Client: The target is the cytochrome c-550-like protein from Synechococcus sp.

Target sequence: RIDPYVSHYLRTTEPIELPWDAEGHMLTFTPEQLTDGKNRFQSACLNCHVGGSTLPAPNISLSLKDLRGATPPRDTIQALVEYQRDPRSYDGTEVSYGCRPVPPSWMDDEALRNLAAFILRAAQVAPGWGSNAIGGG

Starting minibinder: MKIKIEDKVQIKEYDYKGEKYIAYILPVYDDDGIELDMALFVKKEKKLSKKEIIEKFKEFYEKYFKNQ

The two are predicted to dock like this:
């Protein structure tokens, strides 16, 4: 089963490749895996990240630009999985208390990779993802 | 119009690093019924009326979704 948002707005009707790391290694994700990731995002993340935004820090989003601007850069599957297991501040210097760690008992490695894949693919192609300050607020 | 905008607006107020913010969350659907999770964030002193919120969400949709 494929979520219509994944097929239509993430433009994923066949398997896609996403970067695993910054050294050019790739992982392949099916539309079904992105759908699983979207479902997990809705249950675990959406309360704070509607449309790729970030509560309570509205000036740092899940846009591709903001993912790349983190320390370490968080625009790869590996980096996103590491963040979700052990969240750090945007500059990487402190433990983040704004996001809860996702232990393996919540999501095993495969499930967490699917979640990361949804976030990264949305950051690459989803219309308006991370444009949370549209009112000039 | 290709989107169905419901009248219900979720309003979430929160504090972040000594500043007060308002998040407006409105369920928006395109004409295929696909939900488009949209949020608008403003500082509390820039609180918006319901009509202003709806207008901003329509502008967002036209900017990012209607232009293919």
């Amino acid at each position: 089963r494929i979520d219509p948002y994944v097929s239509h707005y993430l433009r994923t009707t066949e398997p896609i490749e996403l970067p695993w790391d910054a050294e050019g290694h790739m992982l392949t994700f099916t539309p079904e895996q992105l759908t699983d990731g979207k479902n997990r995002f809705q249950s675990a993340c959406l309360n704070c990240h509607v449309g790729g935004s970030t509560l309570p820090a509205p000036n740092i989003s899940l846009s591709l630009k903001d993912l790349r601007g983190a320390t370490p850069p968080r625009d790869t599957i590996q980096a996103l999985v590491e963040y979700q297991r052990d969240p750090r501040s945007y500059d990487g210097t402190e433990v983040s208390y704004g996001c809860r760690p996702v232990p393996p008992s919540w999501m095993d490695d495969e499930a967490l990779r699917n979640l990361a894949a949804f976030i990264l693919r949305a950051a690459q192609v989803a219309p308006g993802w991370g444009s949370n300050a549209i009112g000039g607020g | 119009m290709k989107i169905k905008i419901e009248d219900k607006v979720q309003i979430k107020e929160y504090d972040y690093k000594g500043e007060k913010y308002i998040a407006y969350i409105l369920p928006v659907y395109d004409d295929d019924g696909i939900e488009l999770d949209m949020a608008l964030f403003v500082k509390k002193e820039k609180k918006l009326s319901k009509k202003e919120i709806i207008e901003k969400f329509k502008e967002f949709y036209e900017k990012y979704f209607k232009n293919q």

Consultant: All structures and outcomes here are computed predictions, with no experimental confirmation.

Client: The first trial changes the binder's Tyr14 to Leu, Lys43 to Leu and Phe60 to Leu. Tyr14, on strand 1, rests against target Leu55 and Pro56; Lys43, on strand 3, grazes target Gly137; and Phe60, on the helix, covers target Gly128 and Ser131. What happens?

Consultant: Predicted binding is about the same, so the starting design remains the baseline. Leu14 keeps target Leu55, Leu43 meets target Gly135, and Leu60 only brushes target Asn132. Neither aromatic ring seems essential in this combination.

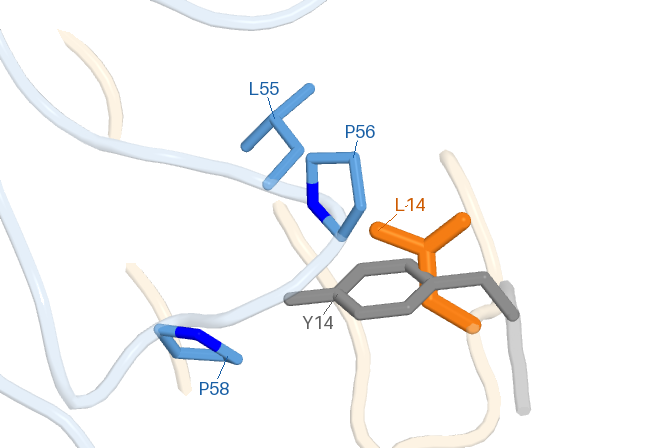
Binder Tyr14 to Leu, with the old side chain gray, the new one orange, and target Leu55, Pro56 and Pro58 blue. Only one of the repeated predictions is pictured each time, with dashes for its possible hydrogen bonds; the text follows the consensus of the predictions, so the two can differ.

Client: What about Glu13 to Lys, Ile25 to Ala and Glu45 to Asp? Only Ile25, on strand 2, has a steady target partner, Val50.

Consultant: The set is computed to be neutral. Ala25 hardly reaches target Val50, and the other two stay off the interface. New contacts, including binder Lys43 against target Ile134, may offset the lost packing.

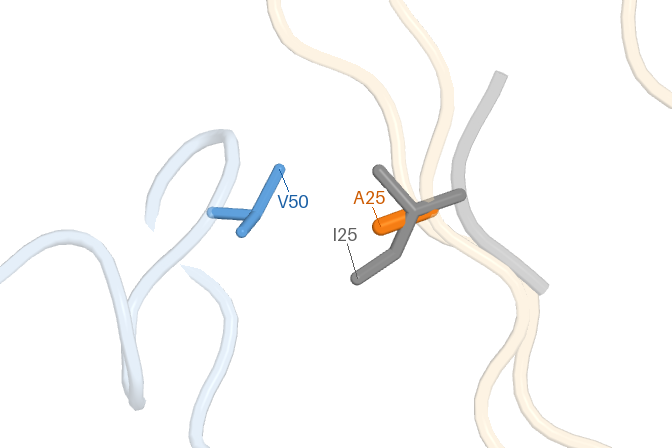
Binder Ile25 to Ala, beside target Val50.

Client: Next come Ile5 to Leu, Asp37 to Phe and Lys46 to Glu. Asp37, on strand 3, lies against target Leu46. In the binder's loops, Ile5 has no target partner and Lys46 skims target Gly136.

Consultant: Predicted binding holds level. Phe37 still meets target Leu46, and neither loop residue holds a contact. The larger hydrophobic side chain apparently adds little.

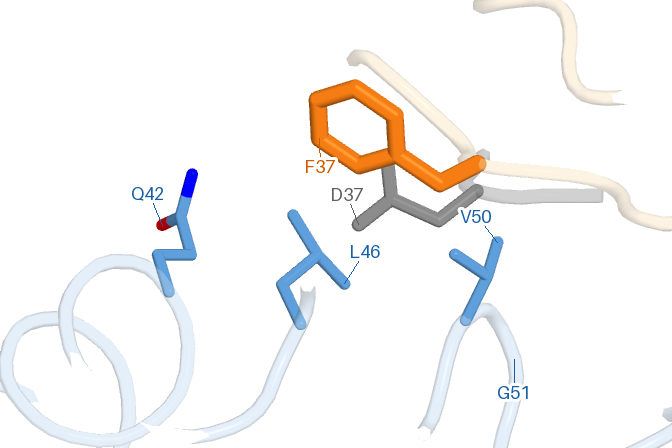
Binder Asp37 to Phe, with target Gln42, Leu46, Val50 and Gly51.

Client: And Tyr14 to Glu, Ile34 to Tyr and Lys46 to Ser? Ile34, on strand 3, nestles among Pro4, Tyr5, His8 and Tyr9 of a target helix; the other two start as before.

Consultant: This design is predicted to bind worse. Tyr34 hydrogen-bonds to target Asp3 and Lys38, but keeps only Tyr5 of that helical patch. Glu14 retains target Leu55 and Pro56, and Ser46 engages target Gly136 and Gly137. Lost packing at position 34 is a plausible cause, though placing Glu14's charge against nonpolar residues could also cost something.

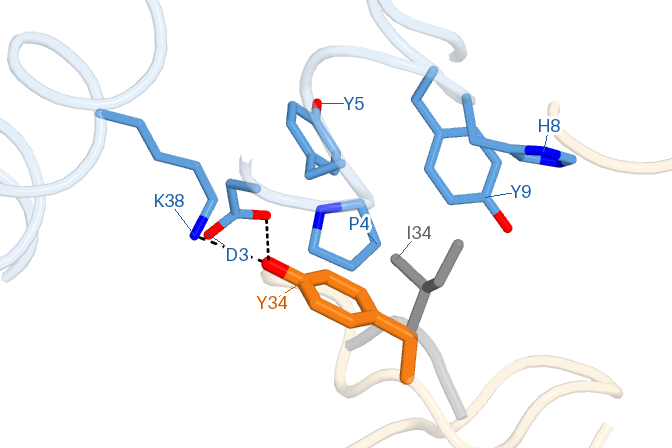
Binder Ile34 to Tyr, among target Asp3, Pro4, Tyr5, His8, Tyr9 and Lys38.

Client: Suppose Asp37 to Phe and Lys46 to Glu, near target Leu46 and Gly136, come with Ile22 to Val, away from the interface on strand 2?

Consultant: The computed result is unchanged. Phe37 now meets target Tyr5, Lys38 and Gln42, and Glu46 hydrogen-bonds to target Gly136's backbone. Binder Ile25 loses target Val50, so gains and losses may cancel.

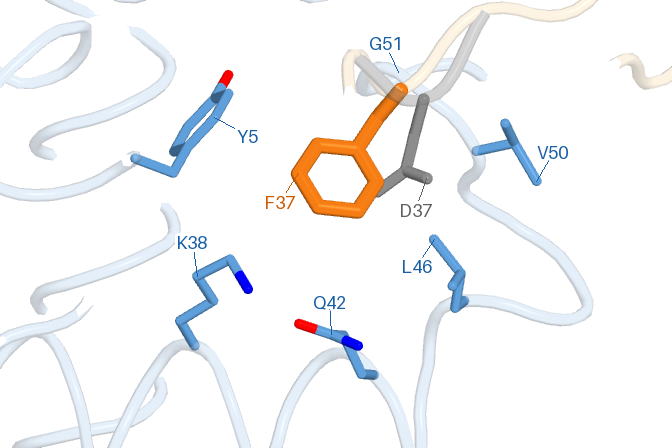
Binder Asp37 to Phe, near target Tyr5, Lys38, Gln42 and Leu46.

Client: How does Ile25 to Ala pair with Asp37 to Phe? The old residues touch target Val50 and Leu46, respectively.

Consultant: The pair is predicted to bind much like the baseline. Ala25 falls out of contact, while Phe37 touches target Lys38, Gln42 and Leu46 and makes a backbone hydrogen bond with target Gly51. This looks like another even trade.

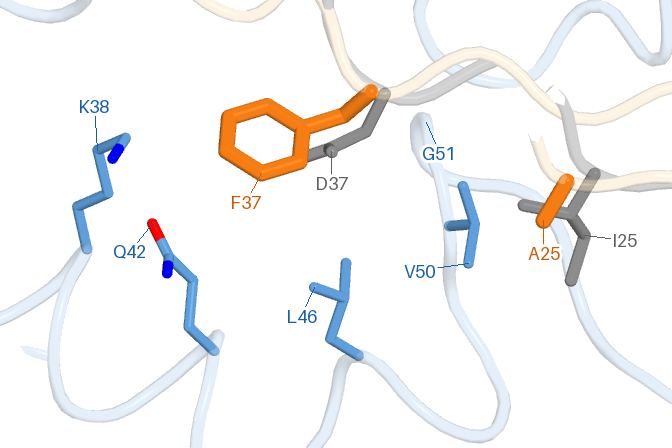
Binder Asp37 to Phe and Ile25 to Ala, with target Lys38, Gln42, Leu46 and Val50.

Client: On the binder's helix, what about Phe60 to Lys and Tyr64 to Asp? Both rings lie on target Gly128 and Ser131; Tyr64 also touches target Pro127 and hydrogen-bonds to that serine.

Consultant: Together they are computed to be neutral. Lys60 hydrogen-bonds to target Ser131 and Asn132, while Asp64 keeps target Gly128 and the serine bond. This largely polar loop seems to accept hydrogen bonds in place of aromatic packing.

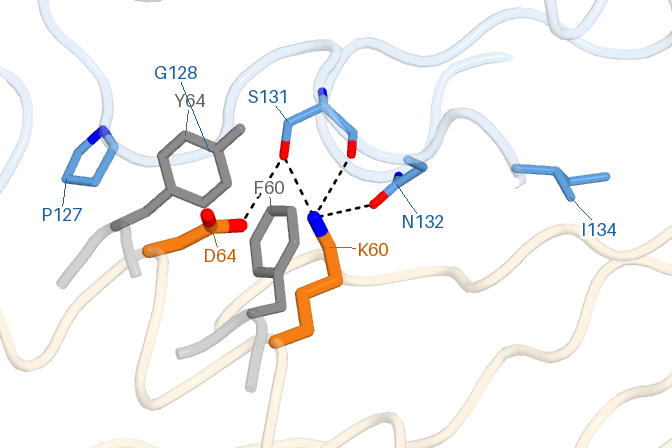
Binder Phe60 to Lys and Tyr64 to Asp, with target Pro127, Gly128, Ser131 and Asn132.

Client: Now Tyr14 to Trp, Lys43 to His and Phe60 to Asn. Their target neighbors include Leu55, Gly137 and Ser131, respectively.

Consultant: No real change in binding is predicted. Trp14 adds target Pro58 and a hydrogen bond to target Leu55's backbone, His43 meets target Ile134, and Asn60 makes only glancing contact. Gains on the strands may balance the loss on the helix.

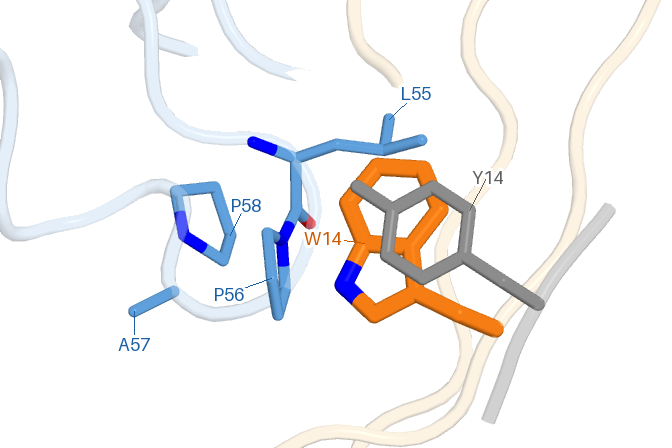
Binder Tyr14 to Trp, against target Leu55, Pro56, Ala57 and Pro58.

Client: What of Ile5 to Leu, Asp37 to Phe and Gln68 to Asn? Ile5 is clear of the target, Asp37 touches target Leu46, and terminal Gln68 grazes target Arg11.

Consultant: Predicted binding again matches the baseline. Phe37 reaches target Tyr5, Lys38, Leu46 and Val50, while Leu5 and Asn68 have no steady partners. The ring's shifting neighbors across trials suggest it has no well-defined pocket.

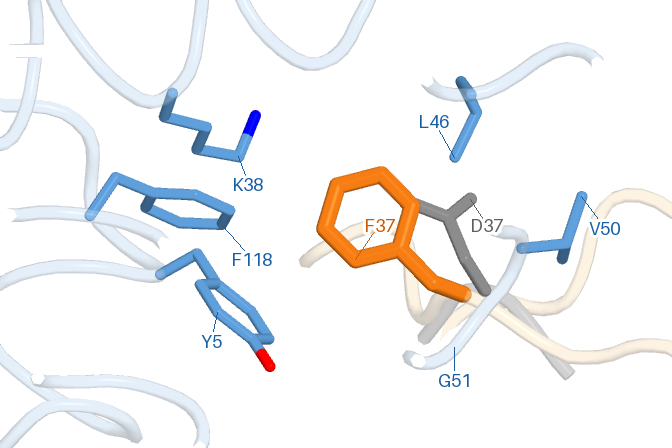
Binder Asp37 to Phe, with target Tyr5, Lys38, Leu46 and Val50.

Client: Another trial combines Lys20 to Pro, Asp37 to Phe and Phe41 to Asn. Lys20 lacks a target partner, Asp37 has target Leu46, and Phe41, on strand 3, sits among target Ser53, Leu55, Pro58 and Asn132.

Consultant: It is computed to be neutral. Asn41 trades that packing for a hydrogen bond to target Asn132, and Phe37 spreads over target Tyr5, Lys38, Gln42 and Leu46. Either the ring at 41 is dispensable or other contacts compensate.

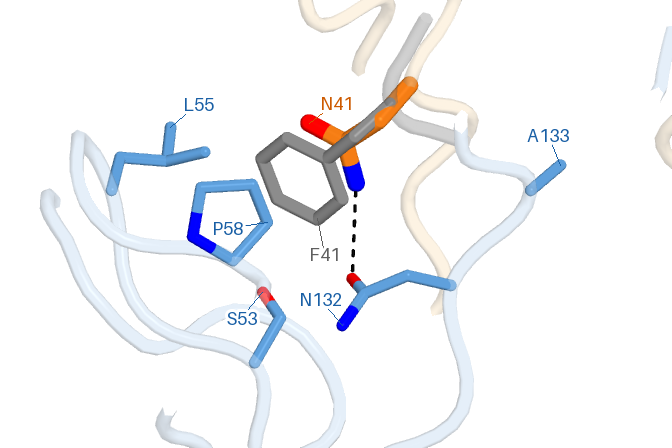
Binder Phe41 to Asn, among target Ser53, Leu55, Pro58 and Asn132.

Client: And just Asp37 to Phe, beside target Leu46, with Phe60 to Asn, over target Gly128 and Ser131?

Consultant: That design is predicted to bind about equally well. Phe37 touches target Lys38, Gln42 and Leu46, and Asn60 hydrogen-bonds to target Asn132, again suggesting that position 60 tolerates polar side chains.

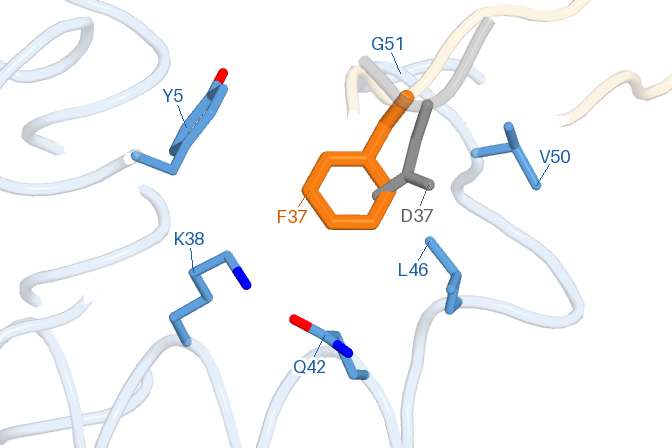
Binder Asp37 to Phe, beside target Lys38, Gln42 and Leu46.

Client: What if Asp37 to Phe, at target Leu46, accompanies Ile22 to Val and Val28 to Ile, both strand 2 positions without target contacts?

Consultant: Computed binding stays level, so the baseline is still the starting design. Phe37 finds target Tyr5, Lys38, Gln42 and Trp129, and the other two remain uninvolved. Binder Ile25 loses target Val50, perhaps canceling any benefit.

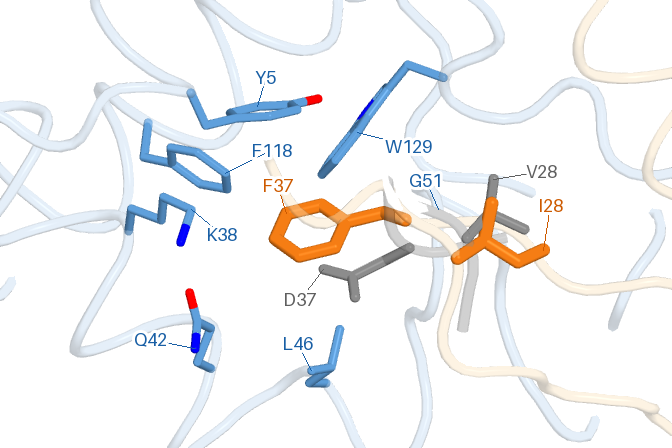
Binder Asp37 to Phe and Val28 to Ile, with target Tyr5, Lys38, Gln42 and Trp129.

Client: Next are Phe41 to Leu, Phe60 to Lys and Tyr64 to Asp. Phe41 contacts target Ser53, Leu55, Pro58 and Asn132, and the helix rings cover target Gly128 and Ser131.

Consultant: This design is predicted to bind better, and all three edits enter the baseline. Leu41 fits against target Leu55, Pro58 and Ile134. Lys60 hydrogen-bonds to target Ser131 and Asn132, and Asp64 to that same serine. The helix edits alone were neutral, so Leu41 makes the difference in this background. A smaller side chain that stays hydrophobic probably suits this nonpolar patch better than a rigid ring.

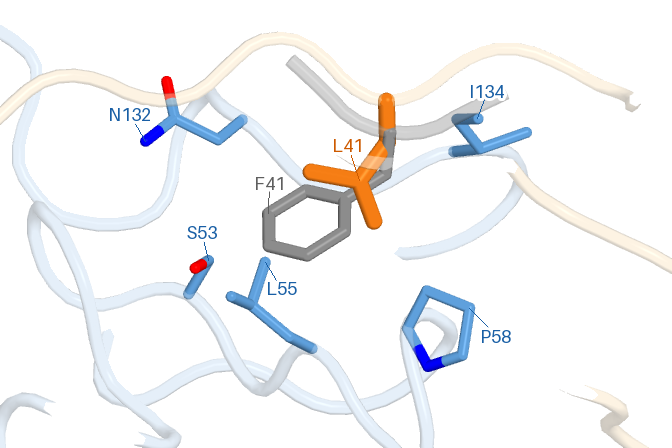
Binder Phe41 to Leu, among target Ser53, Leu55, Pro58, Asn132 and Ile134.

Client: From there, what about Tyr14 to Leu, Ile34 to Ser and Lys60 to Leu? Tyr14 touches target Leu55 and Pro56, Ile34 the target helix around Tyr5, and Lys60 bonds to target Ser131 and Asn132.

Consultant: The combination is computed to be strongly unfavorable. The binder has no reliable placement, so new contacts cannot be read. Leucines at 14 and 60 were tolerated on the earlier baseline, which casts suspicion on Ser34, likely too small and polar to replace isoleucine. That edit is not isolated, though.

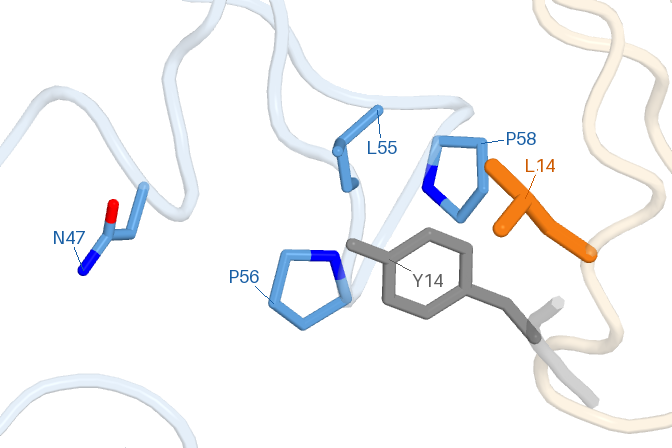
Binder Tyr14 to Leu, near target Asn47, Leu55, Pro56 and Pro58.

Client: And Tyr21 to Ile, Asp30 to Tyr and Asp37 to Val? On strand 2, Tyr21 touches target Ile134, and Asp30 leans on and hydrogen-bonds to target Tyr9. Asp37 meets target Leu46 and shares a backbone hydrogen bond with target Gly51.

Consultant: It is predicted to bind far worse, with no trustworthy arrangement of the complex. Losing aspartate's bond to target Tyr9 could matter, but either other edit could contribute. The baseline stands.

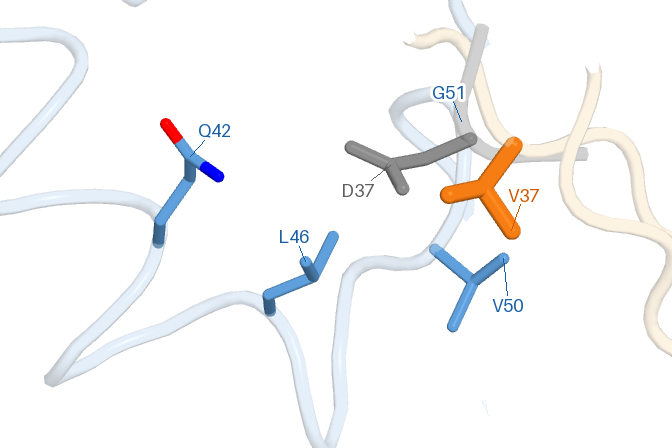
Binder Asp37 to Val, with target Gln42, Leu46, Val50 and Gly51.

Client: What about Glu19 to Ile and Pro27 to Thr on strand 2, plus Glu62 to Asp on the helix? None steadily touches the target.

Consultant: These edits are computed to be favorable, and all are carried forward. The new residues also lack steady target partners, so contacts don't explain the gain. Isoleucine and threonine generally suit strands and might steady the binder's sheet, but no single edit can be credited.

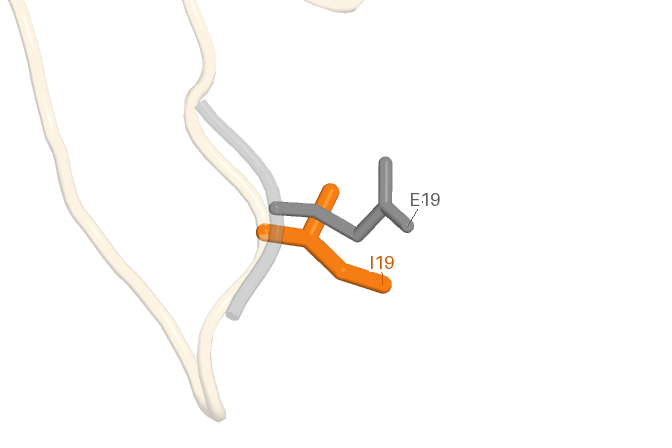
Binder Glu19 to Ile, with no target residue close enough to show.

Client: Then come Ile25 to Phe, Asp30 to Trp and Asp37 to Phe. Ile25 now rests on target Val50 and Leu55, Asp30 bonds to target Tyr9, and Asp37 touches target Leu46.

Consultant: The design is predicted to bind far worse and is dropped. Its placement is too uncertain to assign contacts. Phe37 was tolerated earlier, so crowding at 25 or losing Asp30 seems likelier. Both trials that put an aromatic residue at 30 fare badly, though neither isolates it.

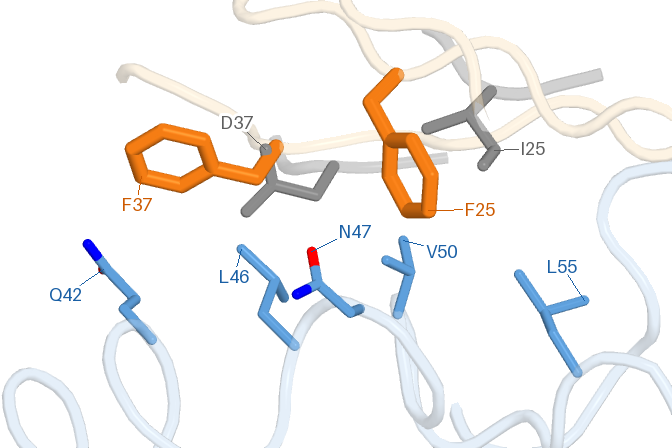
Binder Ile25 to Phe and Asp37 to Phe, with target Gln42, Leu46, Val50 and Leu55.

Client: How about Gly33 to Asn and Phe65 to Tyr? Gly33, on strand 3, has no target partner, while Phe65, on the helix, touches target Tyr9 and Pro127.

Consultant: The pair is computed to be favorable and joins the baseline. Tyr65 keeps the same partners and Asn33 gains none, leaving the improvement unexplained by contacts. Tyrosine's hydroxyl may suit a partly exposed site, or asparagine may influence the local backbone.

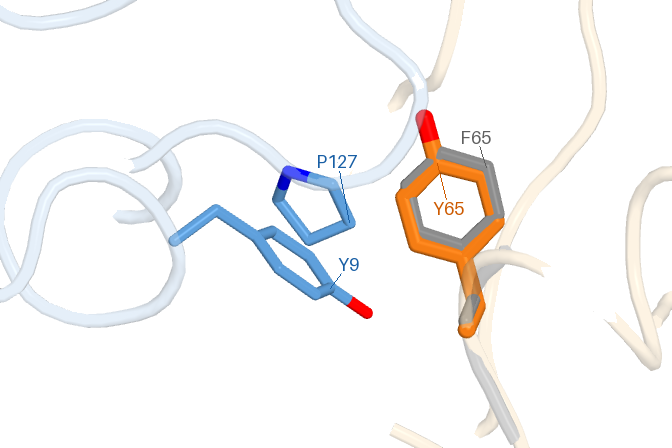
Binder Phe65 to Tyr, beside target Tyr9 and Pro127.

Client: And Ile5 to Gly with Val9 to Ile, both binder loop positions off the interface?

Consultant: Predicted binding is essentially unchanged, so neither is kept. Both remain out of contact, and small shifts around binder Leu41 apparently make little difference.

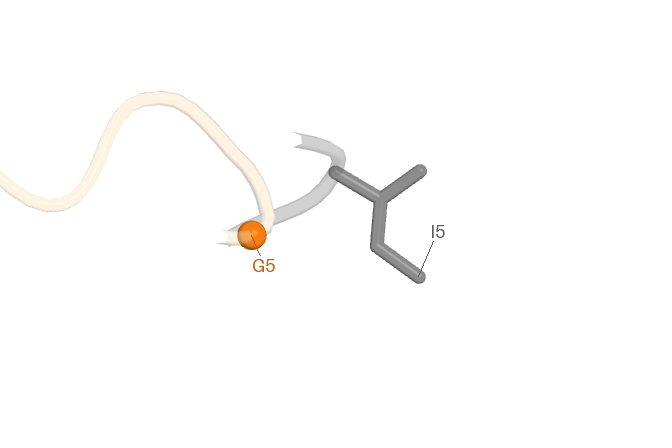
Binder Ile5 to Gly, with no target residue near enough to draw.

Client: Which design comes out best overall?

Consultant: It carries Glu19 to Ile, Pro27 to Thr, Gly33 to Asn, Phe41 to Leu, Phe60 to Lys, Glu62 to Asp, Tyr64 to Asp and Phe65 to Tyr. It is predicted to bind far better than the start, with moderate confidence in the modelled interface.

Final sequence: MKIKIEDKVQIKEYDYKGIKYIAYILTVYDDDNIELDMALLVKKEKKLSKKEIIEKFKEKYDKDYKNQ

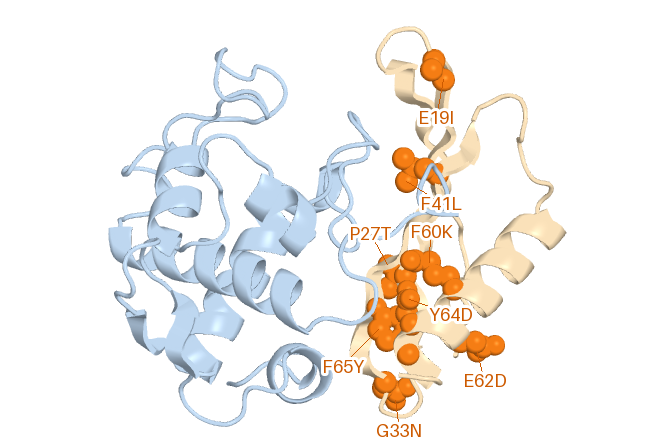
The final complex, with the target pale blue, the binder pale orange, and side chains that differ from the start as orange spheres.

Client: So what does this target want from a binder?

Consultant: The predictions favor medium-sized hydrophobic side chains on strand 3: Leu41 against target Leu55 and Pro58, and, on less direct evidence, Ile34 against target Pro4, Tyr5, His8 and Tyr9. They also favor keeping target Tyr9 engaged through binder Asp30's hydrogen bond and a ring at binder position 65. Binder Tyr14 and Ile25 cover target Val50, Leu55 and Pro56, though both tolerate some substitutions. Polar binder residues Lys60 and Asp64 suit the target loop around Gly128 and Ser131, without being a gain by themselves.

The edits to avoid, judging only from combinations, are serine or tyrosine at 34 and aromatics at 30, with caution over Glu14, Ile21, Phe25 and Val37 in the binder. Extra contacts from a ring at 37 bring no predicted benefit, whereas edits away from the interface can.